The target was an N-acetyltransferase domain-containing protein from a marine metagenome.

Target sequence: MNMELKPVTVDDAEFLFDLLKQREGTVNISHKSLPDWKEHIQYVKKHDYQSWDIIWVENTRIGNIYLTKNNEIGIFIDKKFQFHGYGSKALEEFMKKNGKKRYLANINPTNYKSIQFFGKHGFTHIQNTYHKKID

Starting minibinder sequence: QEDEDAEEEVEAVLASGDPDVILSAYKSLAAGFRYRASSPDTDPAELRRLRRMMRRVARELRRVLAQQQAQAQ

Predicted structure:
Amino acid sequence: MNMELKPVTVDDAEFLFDLLKQREGTVNISHKSLPDWKEHIQYVKKHDYQSWDIIWVENTRIGNIYLTKNNEIGIFIDKKFQFHGYGSKALEEFMKKNGKKRYLANINPTNYKSIQFFGKHGFTHIQNTYHKKID
Amino acid sequence: QEDEDAEEEVEAVLASGDPDVILSAYKSLAAGFRYRASSPDTDPAELRRLRRMMRRVARELRRVLAQQQAQAQ
């Protein structure tokens, strides 16, 4: 299997938008609504991530992975390419590529798949974050 | 190593015990199967692997749902 991590460009915006649509149904604590297309394009052009890559296998985009200014990793694999081990390979290659001393992941406590995924890659629990919504 | 990682993805889903998570995984595997099956160049072993994973996930979903029904009585 030949995997490549290539920096996001505006040409990836449609693919990334589709991933956002897929993701919305699985995140129960995130309250971000899907942006409109113009907002999405602006975000792709003017993001403040340290690194944001499209994951390619052969000549197919299969997901994306990013690193925030605070060294927080986010990753999402297109549903039709899940269960192939691509997430694990991408995460290890991404961490090697970026060379940080420490990485973080913000994980919804009900997201058992992500907890298991990051845990198997050596991430350990360090804190809980609680919110209080004020109306 | 990809095969081991793919199996671990399935195991994490099965270990969740949550029928919504398990069903979502089945739907993802089915989407992957349809995608691969529509391509004339797909390696048949890939289709067999996906079908095996779908069977395992479907079996666990049925088991979890039946267990929940028994506990609700």
């Amino acid at each position: 299997m030949n995997m490549e991590l290539k920096p996001v460009t505006v040409d990836d915006a449609e693919f990334l938008f589709d991933l956002l649509k897929q993701r919305e149904g699985t995140v129960n604590i995130s309250h971000k609504s899907l942006p409109d297309w113009k907002e999405h394009i602006q975000y792709v052009k003017k993001h403040d991530y340290q690194s944001w890559d499209i994951i390619w296998v052969e000549n197919t985009r299969i997901g994306n992975i990013y690193l925030t200014k605070n060294n927080e990793i986010g990753i999402f694999i297109d549903k039709k390419f899940q269960f192939h081990g691509y997430g694990s390979k991408a995460l290890e290659e991404f961490m090697k590529k970026n060379g940080k001393k420490r990485y973080l992941a913000n994980i919804n406590p009900t997201n058992y798949k992500s907890i298991q995924f990051f845990g198997k890659h050596g991430f350990t629990h360090i804190q809980n974050t609680y919110h209080k919504k004020i109306d | 190593q990809e095969d081991e990682d793919a199996e671990e993805e399935v195991e994490a889903v099965l270990a969740s015990g949550d029928p919504d998570v398990i069903l979502s995984a089945y739907k993802s595997l089915a989407a992957g199967f349809r995608y691969r099956a529509s391509s004339p160049d797909t390696d048949p072993a890939e289709l067999r692997r996906l079908r095996r994973m779908m069977r395992r996930v479907a079996r666990e979903l049925r088991r979890v749902l039946a267990q929940q029904q028994a506990q609700a009585q």

All structures and outcomes here were computed by structure prediction, and none was measured in a lab.

## Step 1: Glu2Arg, Val10Arg, Leu29Phe, Arg36Gln

There was reason to expect that Glu2Arg, Val10Arg, Leu29Phe and Arg36Gln together made binding much weaker than in the starting design. Binder Val10 (helix 1) and Leu29 (helix 2) had rested against target Phe83, while Glu2 met target Met1 and Arg36 met target Phe81. The variant could not be placed reliably. A charge or extra bulk beside Phe83 may have disturbed the hydrophobic fit, but no substitution could be singled out. The starting design remained the running best.

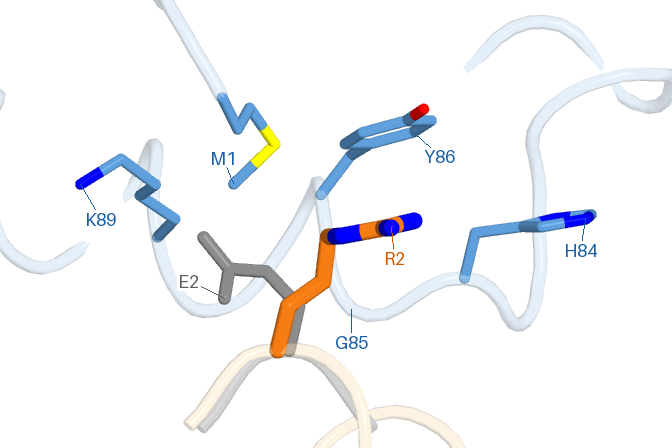
Glu2Arg near target Met1, Tyr86 and Lys89, with the old side chain gray, the new one orange and target residues blue. Dashes in these pictures mark polar contacts in a single prediction; the description keeps to bonds found in a majority of the models.

## Step 2: Glu2Thr, Val13Met

The modeled complex suggested that Glu2Thr with Val13Met left binding about unchanged. Binder Thr2 still touched target Met1, and the longer Met13 in helix 1 reached beyond target Phe83 to Tyr112, Lys113 and Gln116. Neighboring binder residues also engaged Tyr112, but binder Glu9 lost its hydrogen bonds to the target backbone at Phe83 and Gly85. Gains and losses may have canceled, and neither substitution was kept.

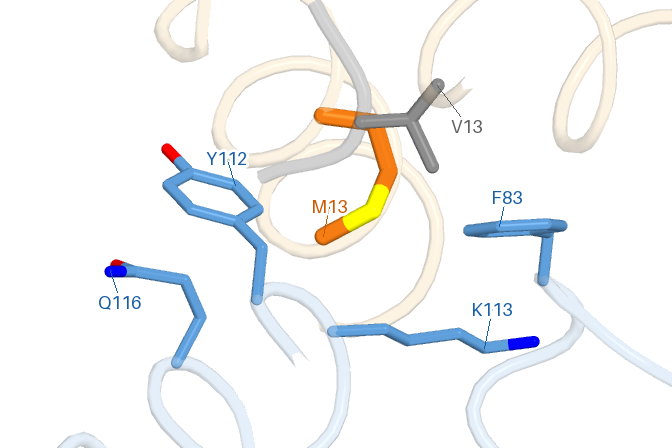
Val13Met with target Phe83, Tyr112, Lys113 and Gln116.

## Step 3: Ala12Leu, Ala25Phe, Leu29Met, Leu50Gln

With Ala12Leu, Ala25Phe, Leu29Met and Leu50Gln, predicted engagement of the target waned sharply. Binder Ala12 had lain against target Gln116, Ala25 and Leu29 against Phe83, and Leu50 at the edge of His84. No dependable binding geometry emerged. Replacing small alanines with large side chains may have crowded the interface, and the set was dropped.

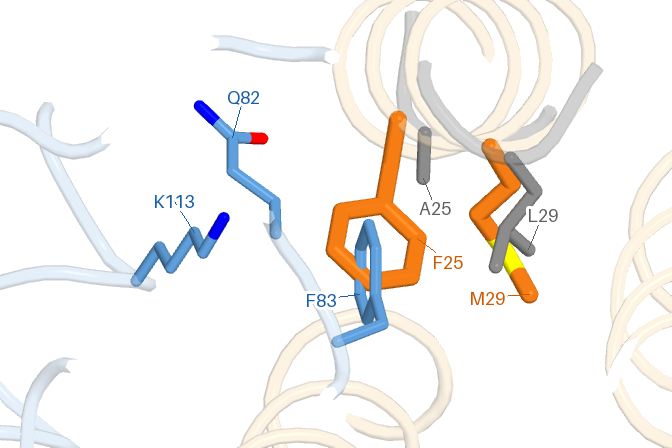
Ala25Phe and Leu29Met, overlaid on the earlier design's pose, near target Gln82, Phe83 and Lys113.

## Step 4: Glu2Ile, Val13Met, Ala31Glu, Arg36Ser

The variant with Glu2Ile, Val13Met, Ala31Glu and Arg36Ser probably bound far less strongly, according to the prediction. The original residues had touched target Met1, Phe83, Lys80 and Phe81, respectively. The new complex was too uncertain to show whether binder Glu31 could pair with Lys80. Val13Met had been tolerated in step 2, which cast some suspicion on the other substitutions. None was retained.

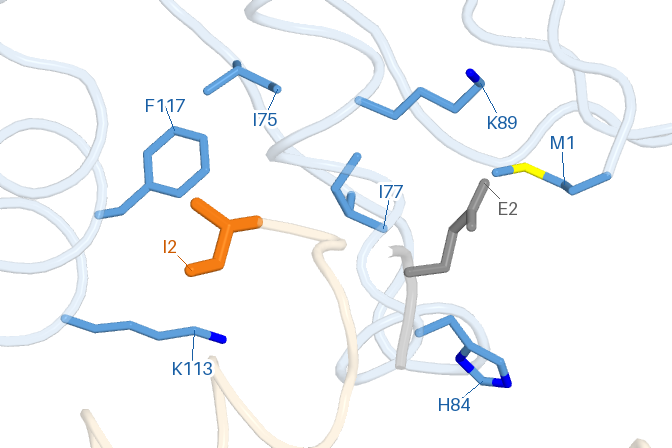
Glu2Ile, overlaid on the earlier design's pose, with target residues including Met1, His84 and Lys89.

## Step 5: Ala25Leu

Carrying Ala25Leu, the modeled complex appeared much less stable than the running best, and the substitution was discarded. The methyl group of binder Ala25, in helix 2, had sat against target Phe83. Leucine alone was enough to leave the binder's placement unresolved. Taken with Ala25Phe in step 3, this suggested that there was room here only for a small side chain.

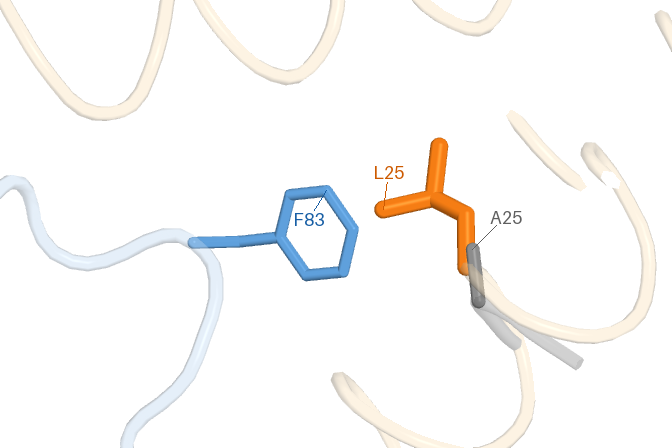
Ala25Leu beside target Phe83.

## Step 6: Glu2Trp, Leu29Met

It seemed from the model that Glu2Trp with Leu29Met was unfavorable to binding. Binder Trp2 left target Met1 and lay against Tyr86 and Lys89. Binder Met29 kept its contact with target Phe83 and binder Met53 joined it, but Val10 lost contact with that ring. Either the bulky indole or the rearrangement around Phe83 could have been responsible. Both substitutions were dropped.

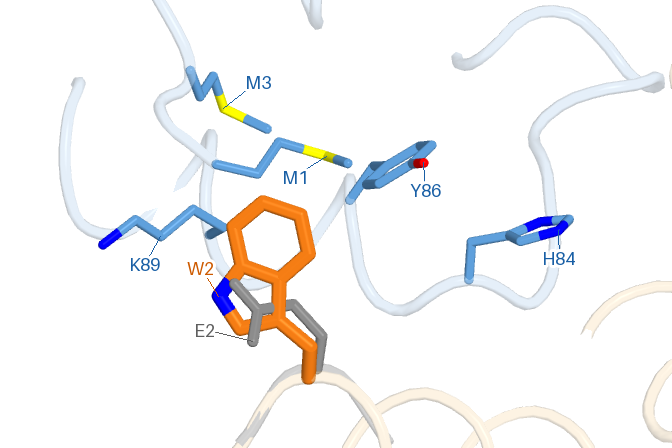
Glu2Trp with target Met1, Tyr86 and Lys89.

## Step 7: Leu50Asn

There was reason to expect that Leu50Asn made binding weaker. Binder Leu50, in helix 3, had only grazed target His84, and asparagine made no consistent target contact, while binder Ser28 gained one with Phe83. These small changes did not explain the result, though leucine may have supported the binder's fold better than asparagine, a poor helix former. Leu50 stayed.

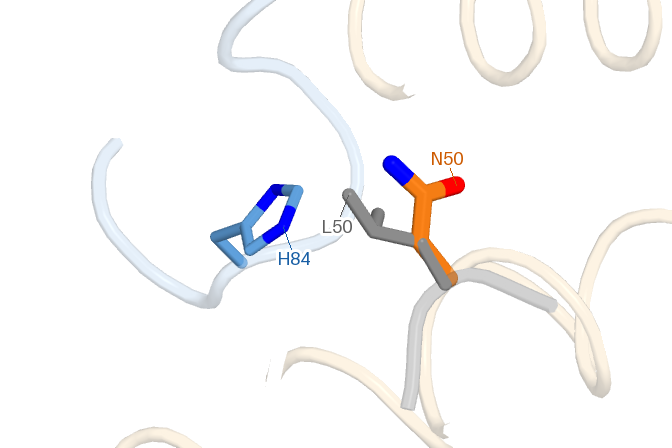
Leu50Asn near target His84.

## Step 8: Ala6Gly, Ser24Gly

The modeled complex suggested that Ala6Gly with Ser24Gly loosened binding. Binder Ala6 had fitted against target His84, whereas glycine merely brushed the loop from Phe83 to Gly85. Position 24 lost a faint contact with target Thr26, and binder Asp5 lost both its contact with target Ser88 and its salt bridge to Lys120. Glycine offers little surface and tends to destabilize helices, so either substitution may have contributed. Neither was kept.

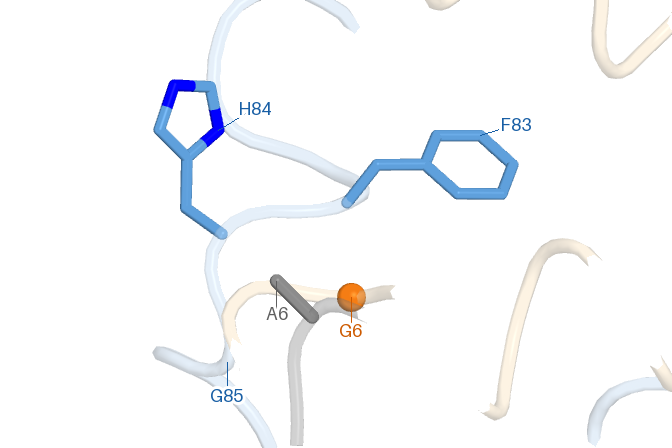
Ala6Gly beside target Phe83, His84 and Gly85.

## Step 9: Gly32Phe, Arg36Glu

With Gly32Phe and Arg36Glu, both in helix 2, predicted engagement of the target fell steeply. Binder Gly32 had been just within reach of target Lys80, and Arg36 had lain against Phe81. The variant found no convincing position on the target. A phenyl ring may not have fitted where glycine sat, although the charge reversal came with it. The pair was set aside.

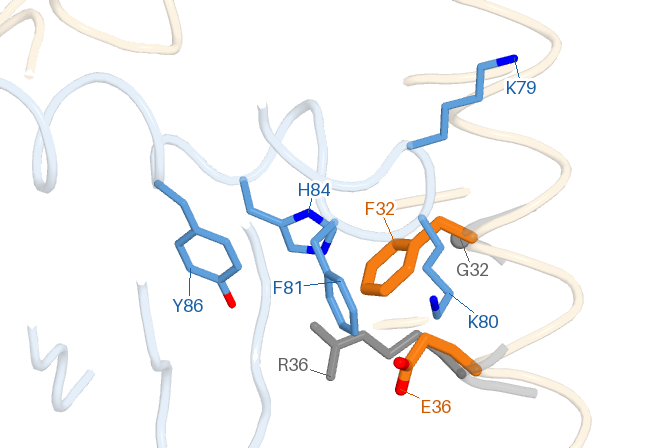
Gly32Phe and Arg36Glu, overlaid on the earlier design's pose, near target Lys79, Lys80 and Phe81.

## Step 10: Val13Ser, Arg36Gln

The Val13Ser and Arg36Gln variant was predicted to bind much less strongly and was not kept. Binder Val13 had touched target Phe83 and Arg36 had touched Phe81, but the variant's arrangement was too doubtful to read. Since methionine had been tolerated at position 13, a small polar serine may have left Phe83 poorly covered. The share due to Arg36Gln was unknown.

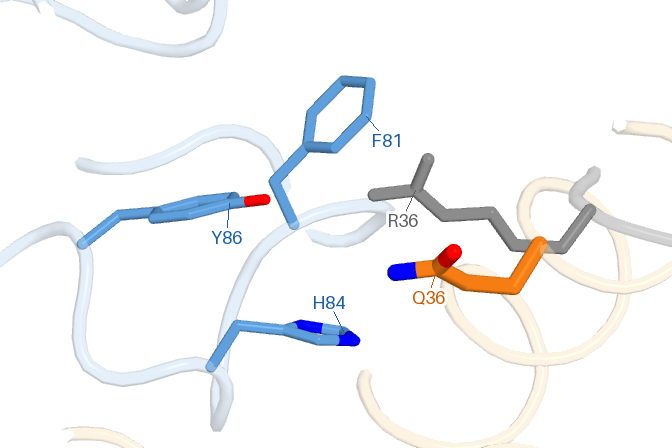
Arg36Gln near target Phe81, His84 and Tyr86.

## Step 11: Asp5Asn, Ala31Val, Tyr35Ser, Glu46Ile

Carrying Asp5Asn, Ala31Val, Tyr35Ser and Glu46Ile, the computed complex appeared far less stable than the running best. At binder position 5, the salt bridge to target Lys120 became a neutral hydrogen bond. Binder Val31 and Ser35 still touched target Lys80, but serine lacked the tyrosine's contact with Phe81. In helix 3, Ile46 stayed on the fringe of target His84, and Arg49 lost its hydrogen bonds to His84 and the Phe83 backbone. Any of these losses could have mattered, and the set was discarded.

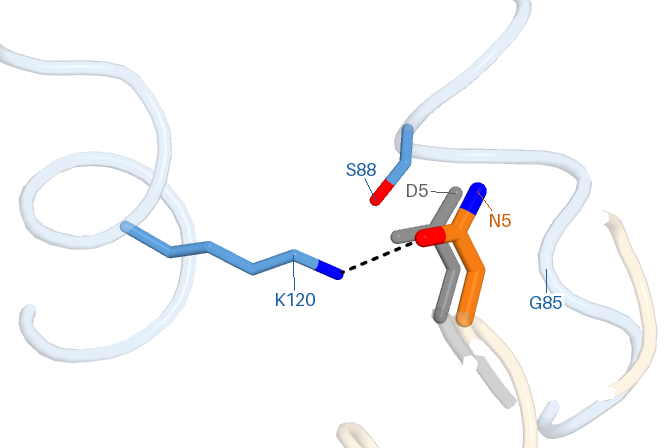
Asp5Asn with target Gly85, Ser88 and Lys120.

## Step 12: Glu9Arg, Leu50Phe

It seemed that Glu9Arg with Leu50Phe was highly unfavorable to predicted binding, and no trustworthy complex was obtained. Binder Glu9 had lain against target Phe83 and hydrogen-bonded to the backbone at Phe83 and Gly85. A carboxylate can accept bonds from backbone amides, a role that arginine's side chain cannot fill. That was a plausible cause, though the larger Phe50 near target His84 could also have interfered. Neither was carried forward.

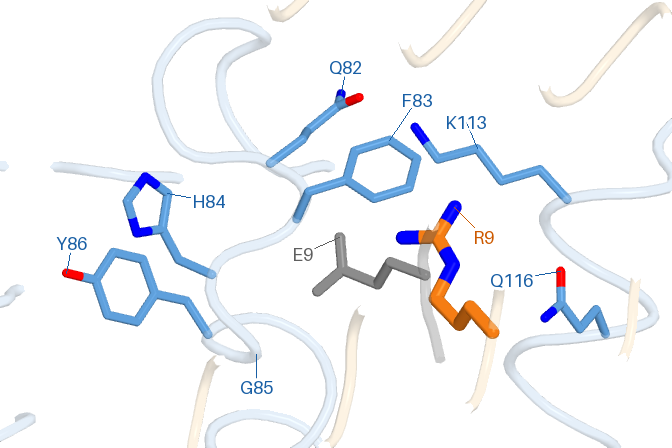
Glu9Arg with target residues including Phe83, His84 and Gly85.

## Step 13: Asp5Asn, Tyr35Asp

There was reason to expect that Asp5Asn with Tyr35Asp made binding much weaker. Binder Asn5 again offered target Lys120 a hydrogen bond in place of a salt bridge. Binder Asp35 formed a new salt bridge with target Lys80 but lost contact with Phe81. That charge pair apparently did not make up for the missing aromatic ring, the neutralized Asp5, or both. The pair was dropped.

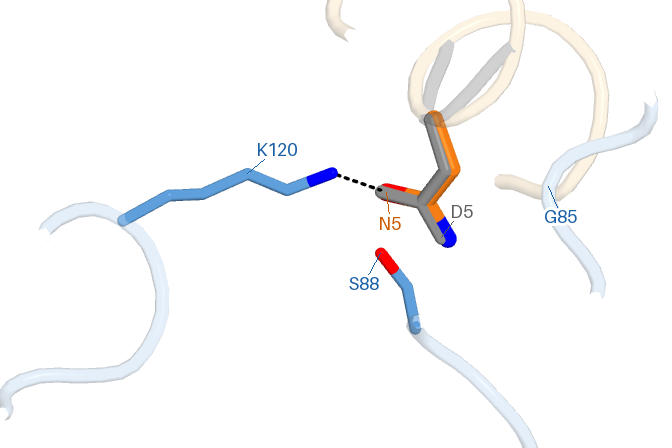
Asp5Asn beside target Gly85, Ser88 and Lys120.

## Step 14: Tyr35Met, Arg36His

The modeled complex suggested that Tyr35Met with Arg36His greatly loosened binding, so neither was kept. Both original residues had touched target Phe81, and Tyr35 had also covered Lys80. Without them, the binder's position became uncertain. The result fitted a preference for an aromatic ring at position 35, although Tyr35 was never replaced alone.

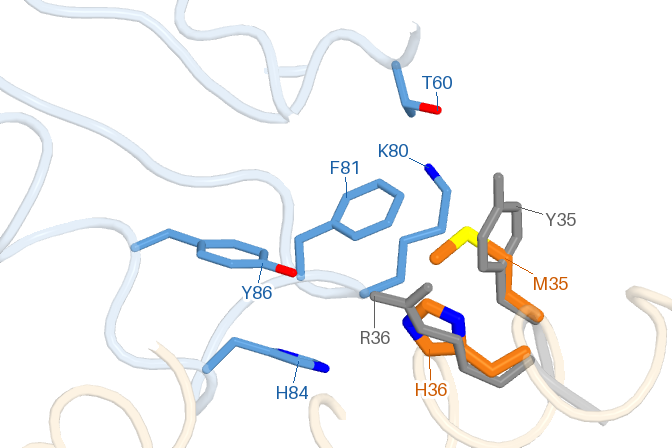
Tyr35Met and Arg36His, overlaid on the earlier design's pose, near target Lys80, Phe81 and His84.

## Step 15: Glu8Asp

With Glu8Asp, predicted engagement of the target intensified, and this variant became the running best. Binder Asp8, in helix 1, preserved the glutamate's contact and salt bridge with target Lys120. Next door, binder Glu9 gained a hydrogen bond to the backbone of target His84. The shorter acid may have let the helix settle more snugly against that loop without giving up the charge pair.

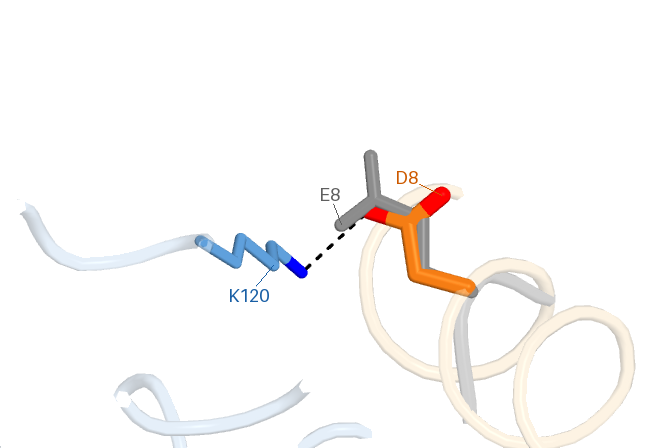
Glu8Asp with target Lys120.

## Step 16: Val21Glu

The Val21Glu variant probably bound about as strongly as the running best, judging by the model. Binder Val21, in helix 2, had skimmed target Tyr112, while glutamate only skimmed Thr110 and Lys113 and formed no salt bridge. Binder Glu9 also lost its new hydrogen bond to the target His84 backbone, so that bond was unlikely to be the whole explanation for step 15. Val21 was retained.

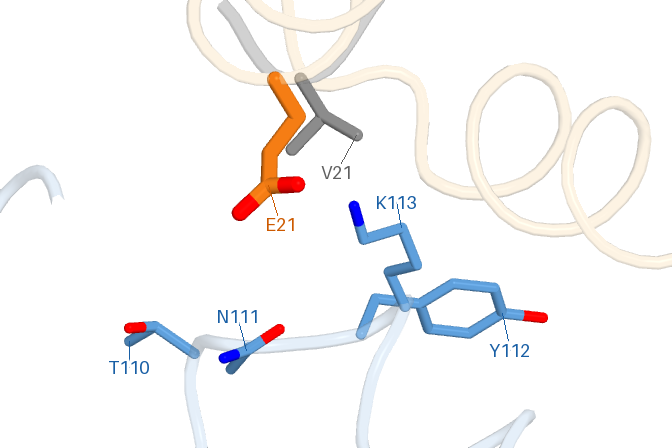
Val21Glu near target Thr110, Asn111, Tyr112 and Lys113.

## Step 17: Glu2Leu, Arg36Glu

Carrying Glu2Leu and Arg36Glu, the modeled complex appeared more stable than the running best, and both were adopted. Binder Leu2 kept the contact with target Met1 and spread onto Gly85, Tyr86 and Lys89, whose ring and aliphatic surfaces suit a nonpolar side chain. Binder Asp5 also reached target Gly85, and Val21 met Lys113.

Binder Arg36 had touched target Phe81 and, in the running best, hydrogen-bonded to His84, whereas Glu36 was left only grazing His84. The contacts therefore pointed to Leu2 as the source of the gain, though it was not isolated. Arg36 proved dispensable in this setting, which made Gly32Phe the likelier problem in step 9.

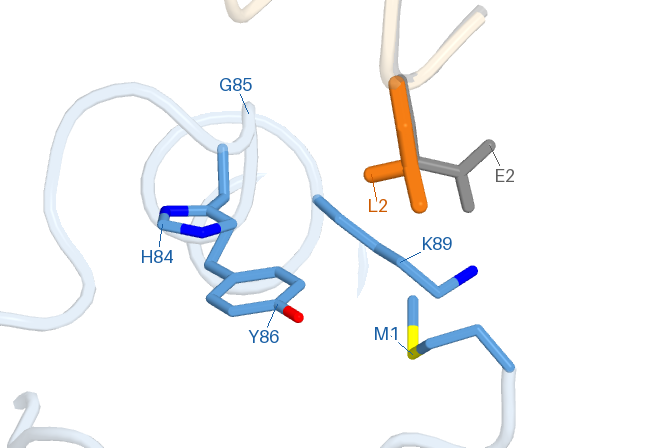
Glu2Leu with target Met1, Gly85, Tyr86 and Lys89.

## Step 18: Gln1Ser, Val21Glu, Ser24Asp, Thr42Pro

It seemed from the prediction that Gln1Ser, Val21Glu, Ser24Asp and Thr42Pro together were favorable to binding, and all were kept. Binder positions 1 and 42, both in loops, had no lasting target contact before or after. Binder Glu21 moved from target Lys113 to lie against Tyr112 and hydrogen-bond to its backbone. Asp24 formed a salt bridge with target Lys79 where serine had made no steady contact. Binder Asp20 also met target Val27, and Ser28 met Phe83.

The new polar contacts may have secured the start of helix 2. Val21Glu had made little difference in step 16, so any benefit from it probably depended on the other substitutions now present.

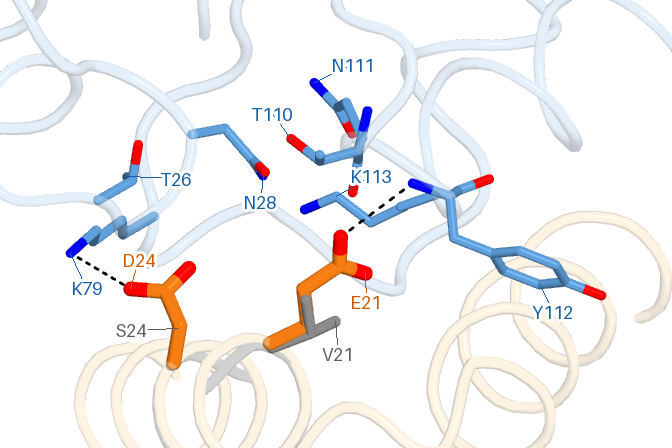
Val21Glu and Ser24Asp with target residues including Lys79, Tyr112 and Lys113.

## The overall best design

The step 18 design was the overall best, with a confidently modeled interface and far better predicted binding than the start. It carried Gln1Ser, Glu2Leu, Glu8Asp, Val21Glu, Ser24Asp, Arg36Glu and Thr42Pro.

Final sequence: SLDEDAEDEVEAVLASGDPDEILDAYKSLAAGFRYEASSPDPDPAELRRLRRMMRRVARELRRVLAQQQAQAQ

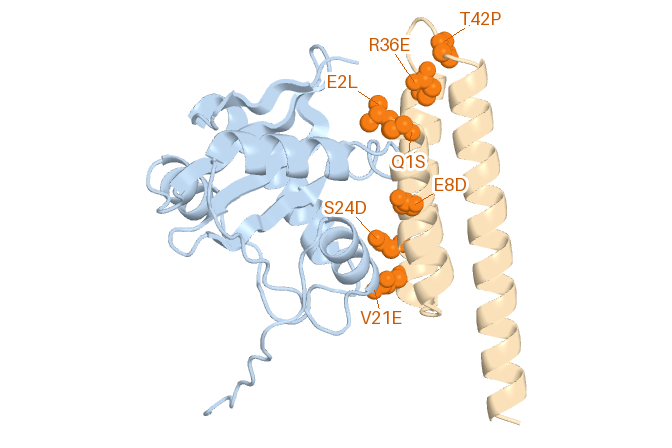
The whole final complex, with the target pale blue, the binder pale orange and side chains that differ from the start as orange spheres.

## What the target wants from a binder

The predictions favored a close, mostly nonpolar fit around target Phe83, built from binder Val10, Val13, Ala25 and Leu29, with Ala6 against target His84. Binder Glu9 and Arg49 hydrogen-bonded to the same loop. Leucine at position 2 suited the patch around target Met1, Tyr86 and Lys89, and Tyr35 covered target Lys80 and Phe81.

Around that core, the predictions favored acids facing the target's lysines: Asp5 and Asp8 at Lys120, and Asp24 at Lys79. Binder Glu21 added a backbone hydrogen bond at target Tyr112.

The clearest things to avoid were a large side chain at position 25 and asparagine at position 50. With less certainty, because the substitutions came in groups, the predictions also disfavored bulk at position 32, arginine at 9 or 10, serine at 13, glycine at 6 or 24, neutralizing Asp5 and replacing Tyr35.